Student: The target is a PqqD family protein from Bdellovibrionota: MKLNANIAFNKVNDDEIKVLKLDDDNNVYTLEKYVAHVFEMVSNGDEVPAIKKKISEQLKSKSEKEIDAFLSSTMDEFQKLGFFE

The starting binder is a nanobody, numbered sequentially rather than by an antibody scheme: QVQLQESGGGLVQAGGSLRLSCAASGRTLSGYLIGWFRQAPGKEREFVAAIRWEGGSTYDADSVKGRFAISRDNAKNTVYLQMNSLKPEDTAVYYCAAMNAYILTTNPRDYDYWGQGTQVTVSS

How does it sit?

Tutor: Mostly through CDR3. Binder Y102 and L104 pair backbones with target strand residues E32 and T30, while binder I103 lies between that strand and the helix carrying E77. From CDR2, R52 and Y59 engage target E32. Structures and binding changes alike are computational predictions, not measurements. Each step is compared with the reference, the best design so far.

Student: Binder A101, in CDR3, has no steady target contact. Does A to L at position 101 tighten or loosen the modelled complex?

Tutor: It loosens it, leaving no reliable pose. The contacts don't explain why.

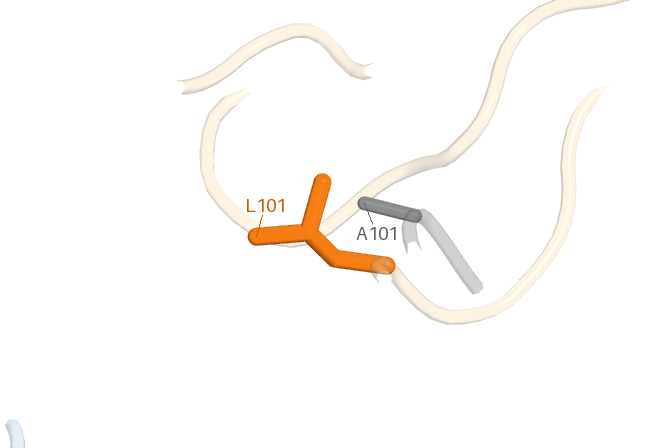
A to L at position 101, with no target residue near enough to draw; close-ups show old side chains gray, new ones orange and target residues blue. Each close-up shows one of several predicted models, with close polar atoms joined by dashes; the text follows the consensus of the predictions, so the two can differ.

Student: Binder I103 touches target Y29, L31, V35, E77 and L81. Would I to W at position 103 be worth keeping?

Tutor: No, predicted binding falls sharply, and the placement becomes uncertain. Tryptophan is probably too bulky for this largely hydrophobic pocket.

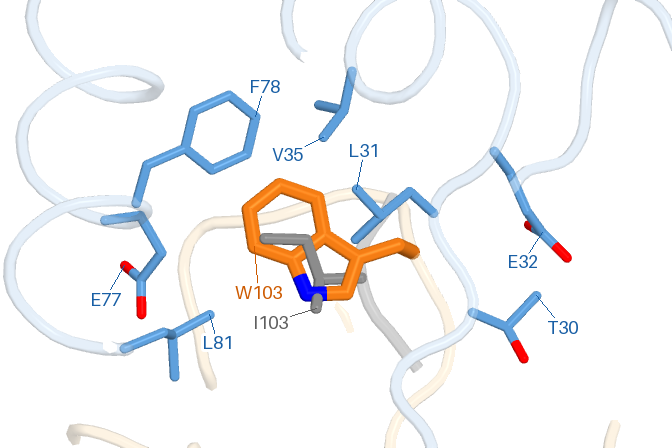
I to W at position 103, overlaid on the reference pose, near target L31, V35 and L81.

Student: In CDR3, binder D112 forms a salt bridge with target K80 but sits near the like-charged E77. Would you expect D to M at position 112 to destabilise the complex?

Tutor: Yes, it is likely destabilised, with no dependable pose. Losing the bridge may cost more than relieving the repulsion saves.

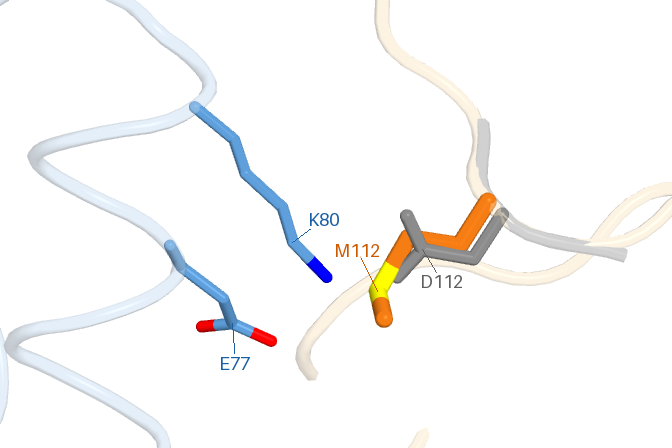
D to M at position 112, with target E77 and K80.

Student: Binder Y59 hydrogen-bonds to target E32, N100 touches E77, I103 fills its pocket, and D110 hydrogen-bonds to Y29. Do Y to K at position 59, N to W at 100, I to N at 103 and D to H at 110 together make a poorer binder?

Tutor: Yes, a far poorer one in the model, which cannot place it confidently. Polar asparagine in a greasy pocket is a suspect, but no mutation is isolated.

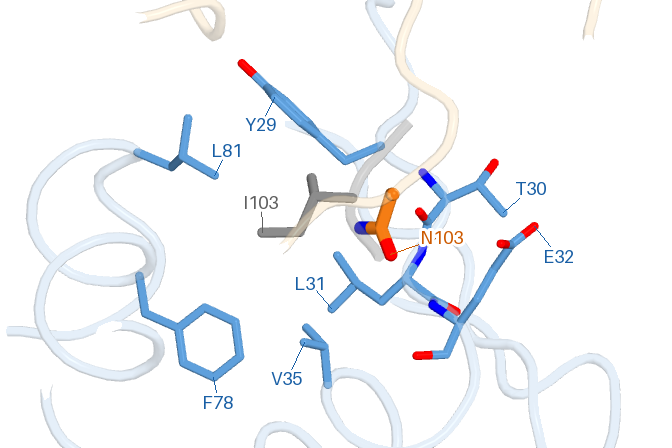
I to N at position 103, overlaid on the reference pose, near target Y29, L31 and F78.

Student: Binder Y102 pairs backbones with target E32 and lies against K33, Y34 and V35. Does Y to H at position 102 tighten or loosen the modelled complex?

Tutor: It tightens it greatly, so this becomes the reference. The pose shifts: H102 nestles against target V35, F70, S73, T74 and E77, with a hydrogen bond to S73 and a backbone one to E77. Binder T106 gains bonds to target N27 and V28, and R52 no longer sits near the like-charged K33. Histidine seems to suit this partly polar helical site.

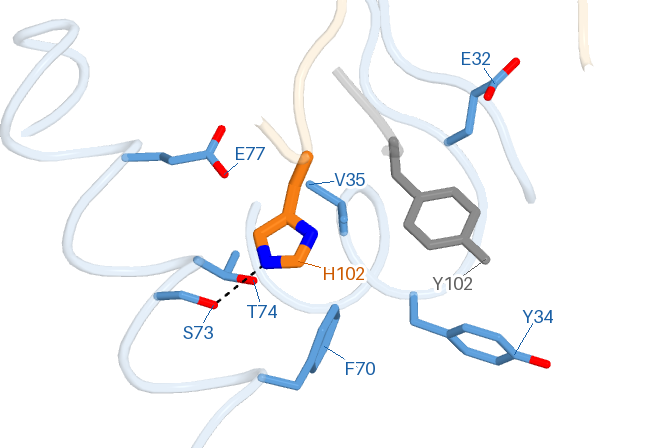
Y to H at position 102, with target V35, F70, S73, T74 and E77.

Student: Binder A101 now grazes target E77. Would A to L at position 101 be worth adopting here?

Tutor: No, predicted binding drops steeply, and no convincing pose emerges. Leucine may crowd the helix.

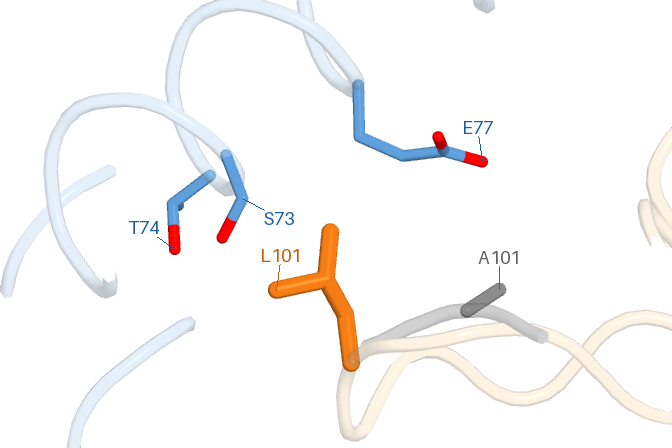
A to L at position 101, with target S73, T74 and E77.

Student: Binder H102 bonds to target S73 and E77. Would you expect H to P at position 102 to destabilise the complex?

Tutor: Yes, severely, and the predicted pose is unreliable. Proline cannot donate hydrogen bonds and restricts the backbone, either of which could matter.

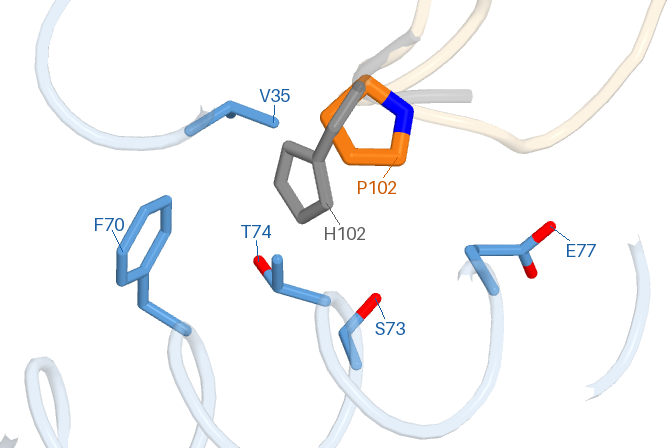
H to P at position 102, with target F70, S73 and E77.

Student: Binder I103 now contacts target Y29, L31, V35, F78 and L81, with a backbone hydrogen bond to E77. Does I to L at position 103 give a poorer binder?

Tutor: Yes, much poorer by prediction, with no settled pose. Leucine is the same size but branches farther from the backbone, so shape appears to matter.

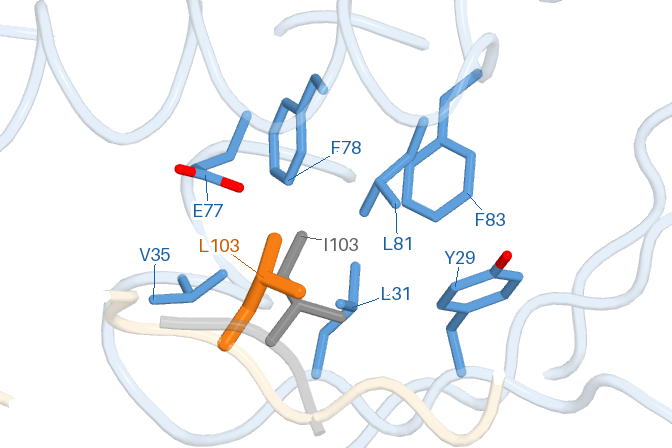
I to L at position 103, with target L31, F78 and L81.

Student: With isoleucine still in that pocket, does I to P at position 103 tighten or loosen the modelled complex?

Tutor: It loosens it greatly, leaving the docking in doubt. Proline lacks a backbone NH, so it may forfeit the bond to target E77 and distort the loop.

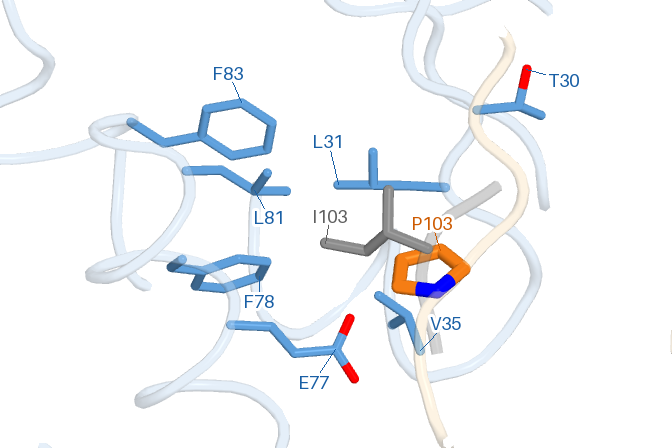
I to P at position 103, overlaid on the reference pose, near target L31, E77 and F78.

Student: Would replacing that same isoleucine, I to Y at position 103, be worthwhile?

Tutor: No, predicted binding declines heavily. Tyrosine touches target Y29, E77 and L81 but misses L31, V35 and F78, and binder T106 loses its bonds to N27 and V28. The ring apparently cannot seat deeply and disturbs the strand pairing.

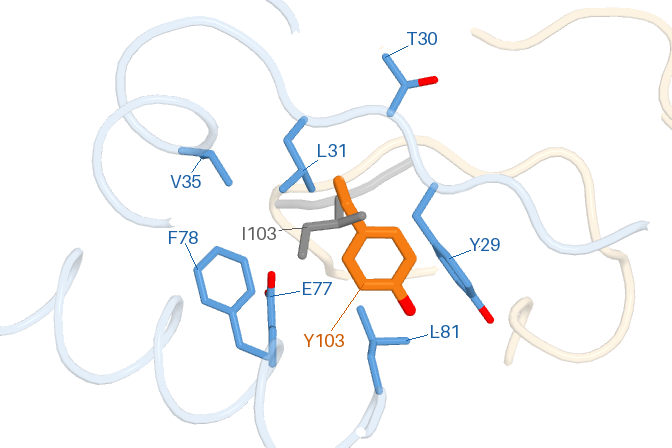
I to Y at position 103, with target Y29, E77 and L81.

Student: Would you expect I to F at position 103, against the same pocket residues, to destabilise the complex?

Tutor: Yes, it is likely much less stable, with no trustworthy pose. Phenylalanine has no hydroxyl, so the ring's bulk looks like the shared problem.

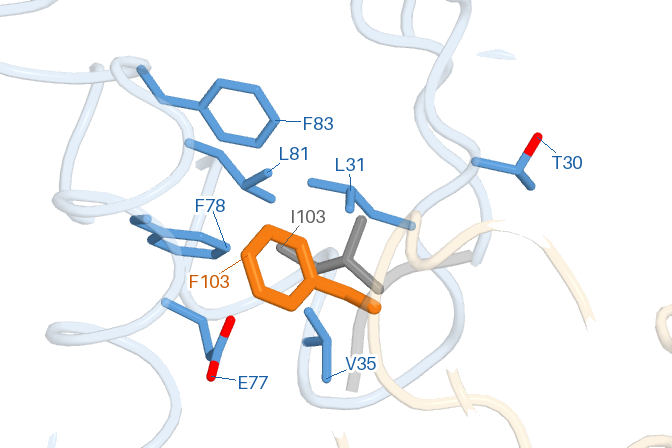
I to F at position 103, with target L31, V35 and F78.

Student: Binder Y59 rests on target E32 and hydrogen-bonds to it. Does Y to F at position 59 give a poorer binder?

Tutor: Yes, the prediction is poorer. The ring touches target T30 and E32, but the hydrogen bond is gone, as are those from binder T106 to N27 and D110 to Y29. The hydroxyl probably helps anchor CDR2.

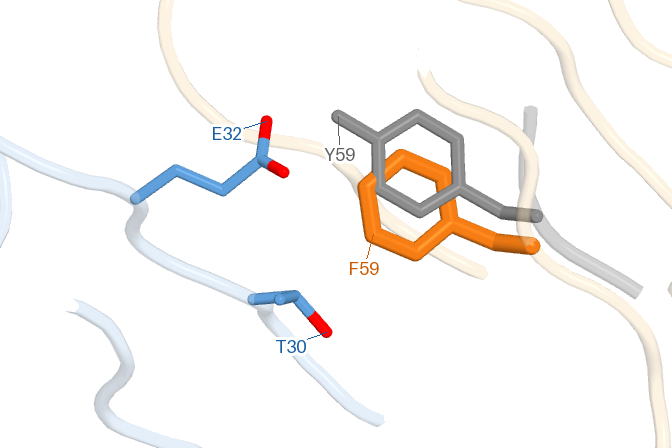
Y to F at position 59, with target T30 and E32.

Student: Binder L104 touches target T30 and pairs backbones with it. Does L to I at position 104 tighten or loosen the modelled complex?

Tutor: It tightens it, giving a new reference. I104 keeps the pairing and also reaches target E32, while binder I103 gains contact with E77. Beta-branched residues favor extended backbones, which may steady the pairing.

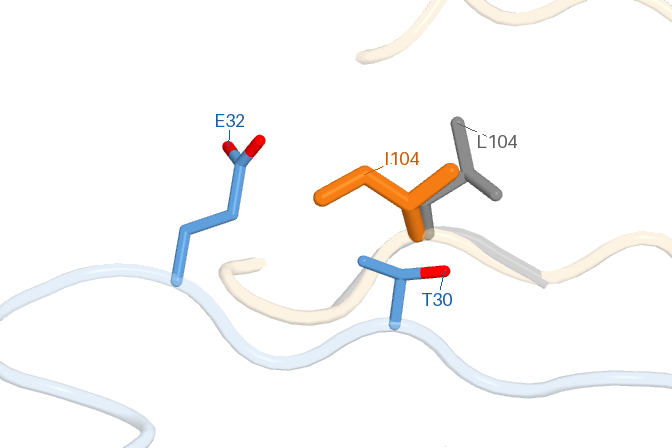
L to I at position 104, with target T30 and E32.

Student: Binder A101 still only brushes target E77. Would A to L at position 101 be worth keeping alongside I104?

Tutor: No, predicted binding falls markedly, without a credible pose. Leucine has fared badly in each background, suggesting the loop needs something small here.

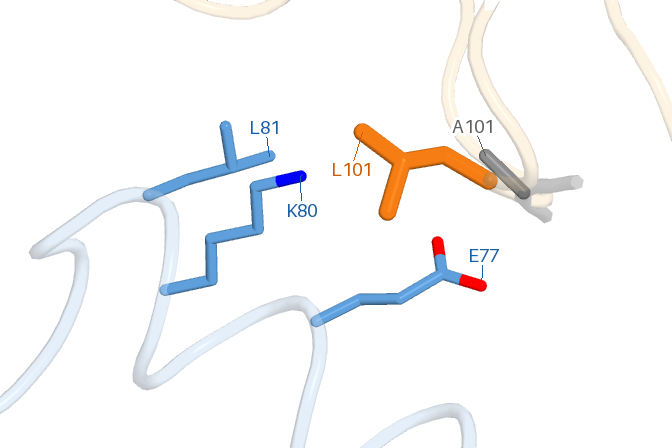
A to L at position 101, with target E77, K80 and L81.

Student: Binder S57, in CDR2, has no steady contact, H102 and I103 occupy their sites by the helix, and T105 touches target Y29. Would you expect S to R at position 57, H to R at 102, I to V at 103 and T to S at 105 together to destabilise the complex?

Tutor: No, it is likely stabilised, and this becomes the reference. R57 forms a salt bridge with target E32. R102 hydrogen-bonds to T74 as well as S73, V103 keeps the pocket contacts and adds F83, and S105 stays on Y29. Charge pairing and a compact branched fit are plausible reasons, but no single mutation can take the credit.

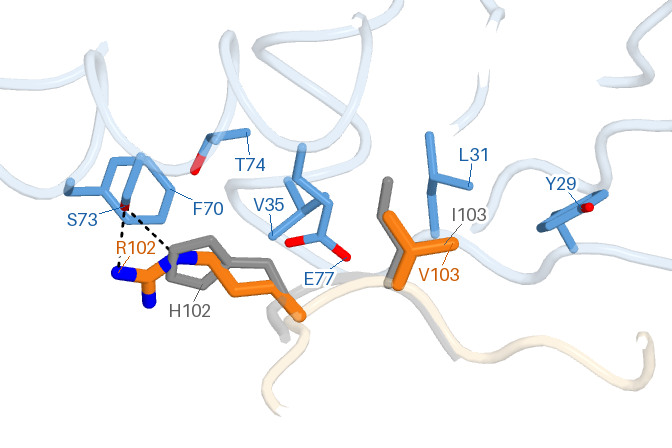
H to R at position 102 and I to V at 103, with target Y29, L31, S73 and T74.

Student: Binder S105 sits on target Y29. Does S to R at position 105 give a poorer binder?

Tutor: Yes, far poorer in the model. R105 contacts Y29 and L81 and forms a salt bridge with E77. However, binder R57 trades target E32 for E16, and T106 loses its bonds to V28. The long side chain seems to pull the interface out of register.

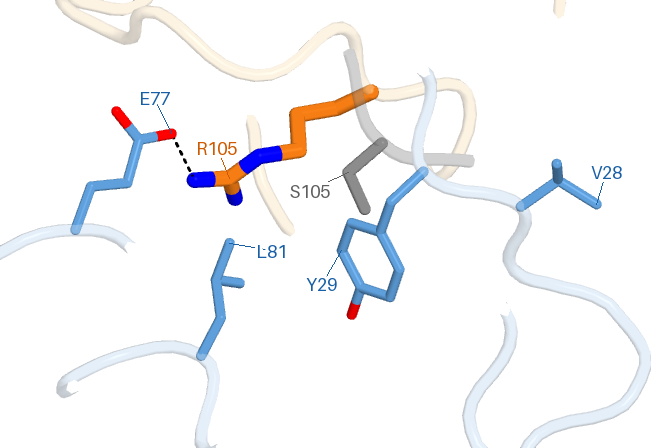
S to R at position 105, with target V28, Y29, E77 and L81.

Student: Binder R57 pairs with target E32, R102 bonds to S73 and T74, and S105 and D110 meet Y29. Do R to G at position 57, R to L at 102, S to G at 105 and D to W at 110 tighten or loosen the modelled complex?

Tutor: They loosen it greatly, and no clear pose remains. Several polar anchors vanish together, so blame can't be divided.

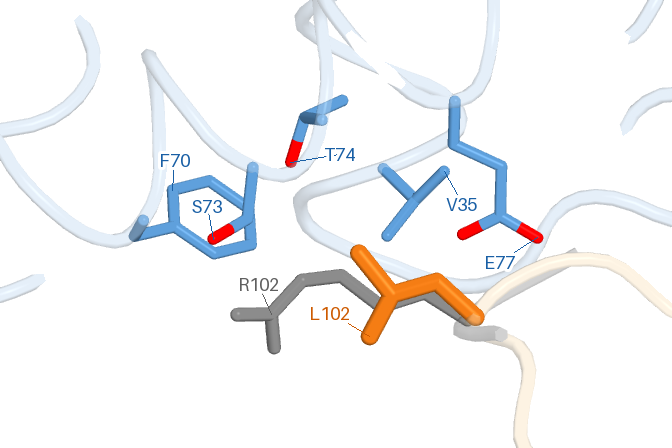
R to L at position 102, with target F70, S73 and T74.

Student: Binder A101 skims target E77, R102 holds the helix, S105 touches Y29, and N107 hydrogen-bonds to D24 and Y29. Would A to S at position 101, R to I at 102, S to G at 105 and N to D at 107 be worth keeping?

Tutor: No, predicted binding is far weaker and the pose doubtful. Isoleucine cannot replace arginine's side-chain bonds, and aspartate may repel target D24, though neither is tested alone.

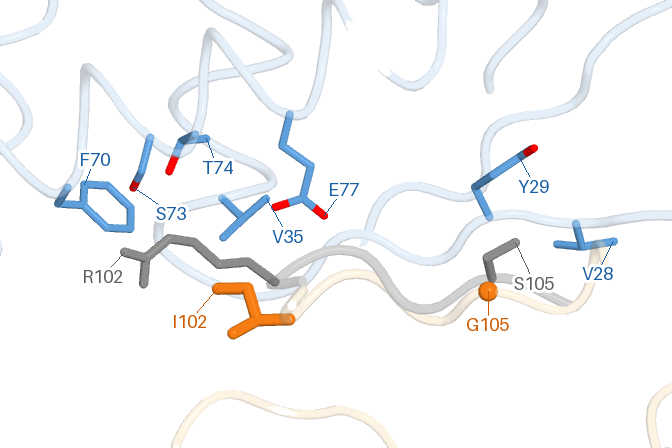
R to I at position 102 and S to G at 105, overlaid on the reference pose, near target Y29, S73 and T74.

Student: Binder D110 hydrogen-bonds to target Y29 and contacts L81. Would you expect D to S at position 110 to destabilise the complex?

Tutor: Yes, strongly, according to the model. Serine hardly reaches Y29. Binder R109 gains a salt bridge with target D24, but V103 loses contact with E77 and F78. Aspartate probably braces the loop, keeping valine seated.

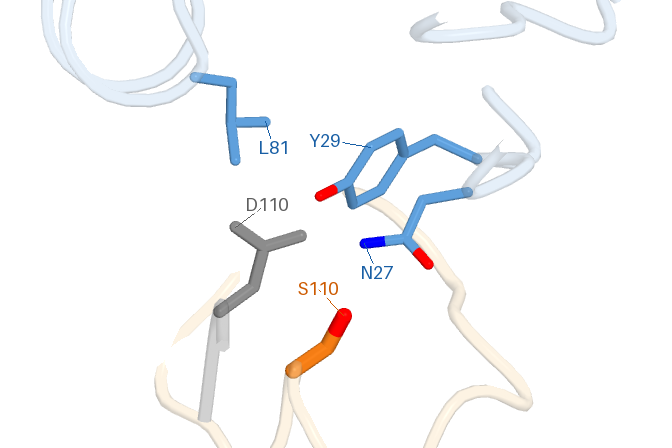
D to S at position 110, with target N27, Y29 and L81.

Student: Which design comes out best?

Tutor: The one carrying R57, R102, V103, I104 and S105, with a confident modelled interface and far better predicted binding than the start: QVQLQESGGGLVQAGGSLRLSCAASGRTLSGYLIGWFRQAPGKEREFVAAIRWEGGRTYDADSVKGRFAISRDNAKNTVYLQMNSLKPEDTAVYYCAAMNARVISTNPRDYDYWGQGTQVTVSS

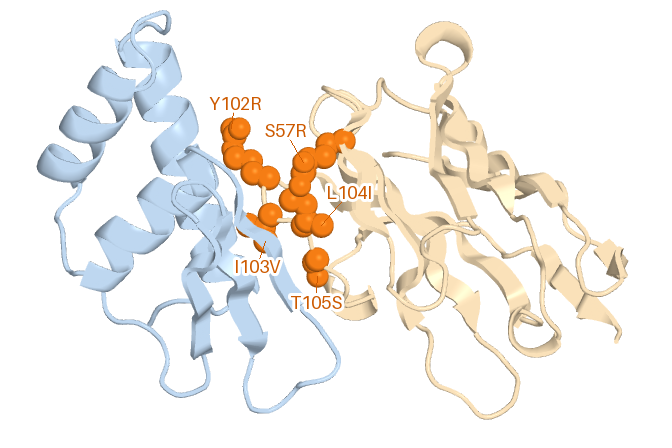
The final complex, target pale blue and binder pale orange, with side chains that differ from the start as orange spheres.

Student: So what does this target want from a binder?

Tutor: The predictions favor a CDR3 that pairs with the target's strand, through binder 104 at T30 and 106 at V28, while gripping the neighbouring helix. Binder 102 does best with histidine or arginine, donating hydrogen bonds around target S73. Position 103 favors beta-branched isoleucine or valine in the pocket of Y29, L31, F78 and L81, and 104 prefers isoleucine to leucine.

Around that core, the best design holds target E32 with R57 and Y59, Y29 with N107 and D110, and K80 with D112. The predictions favor keeping 101 and 105 small, and avoiding aromatics or leucine at 103, proline at 102 or 103, and the loss of polar anchors at 59, 110 and 112.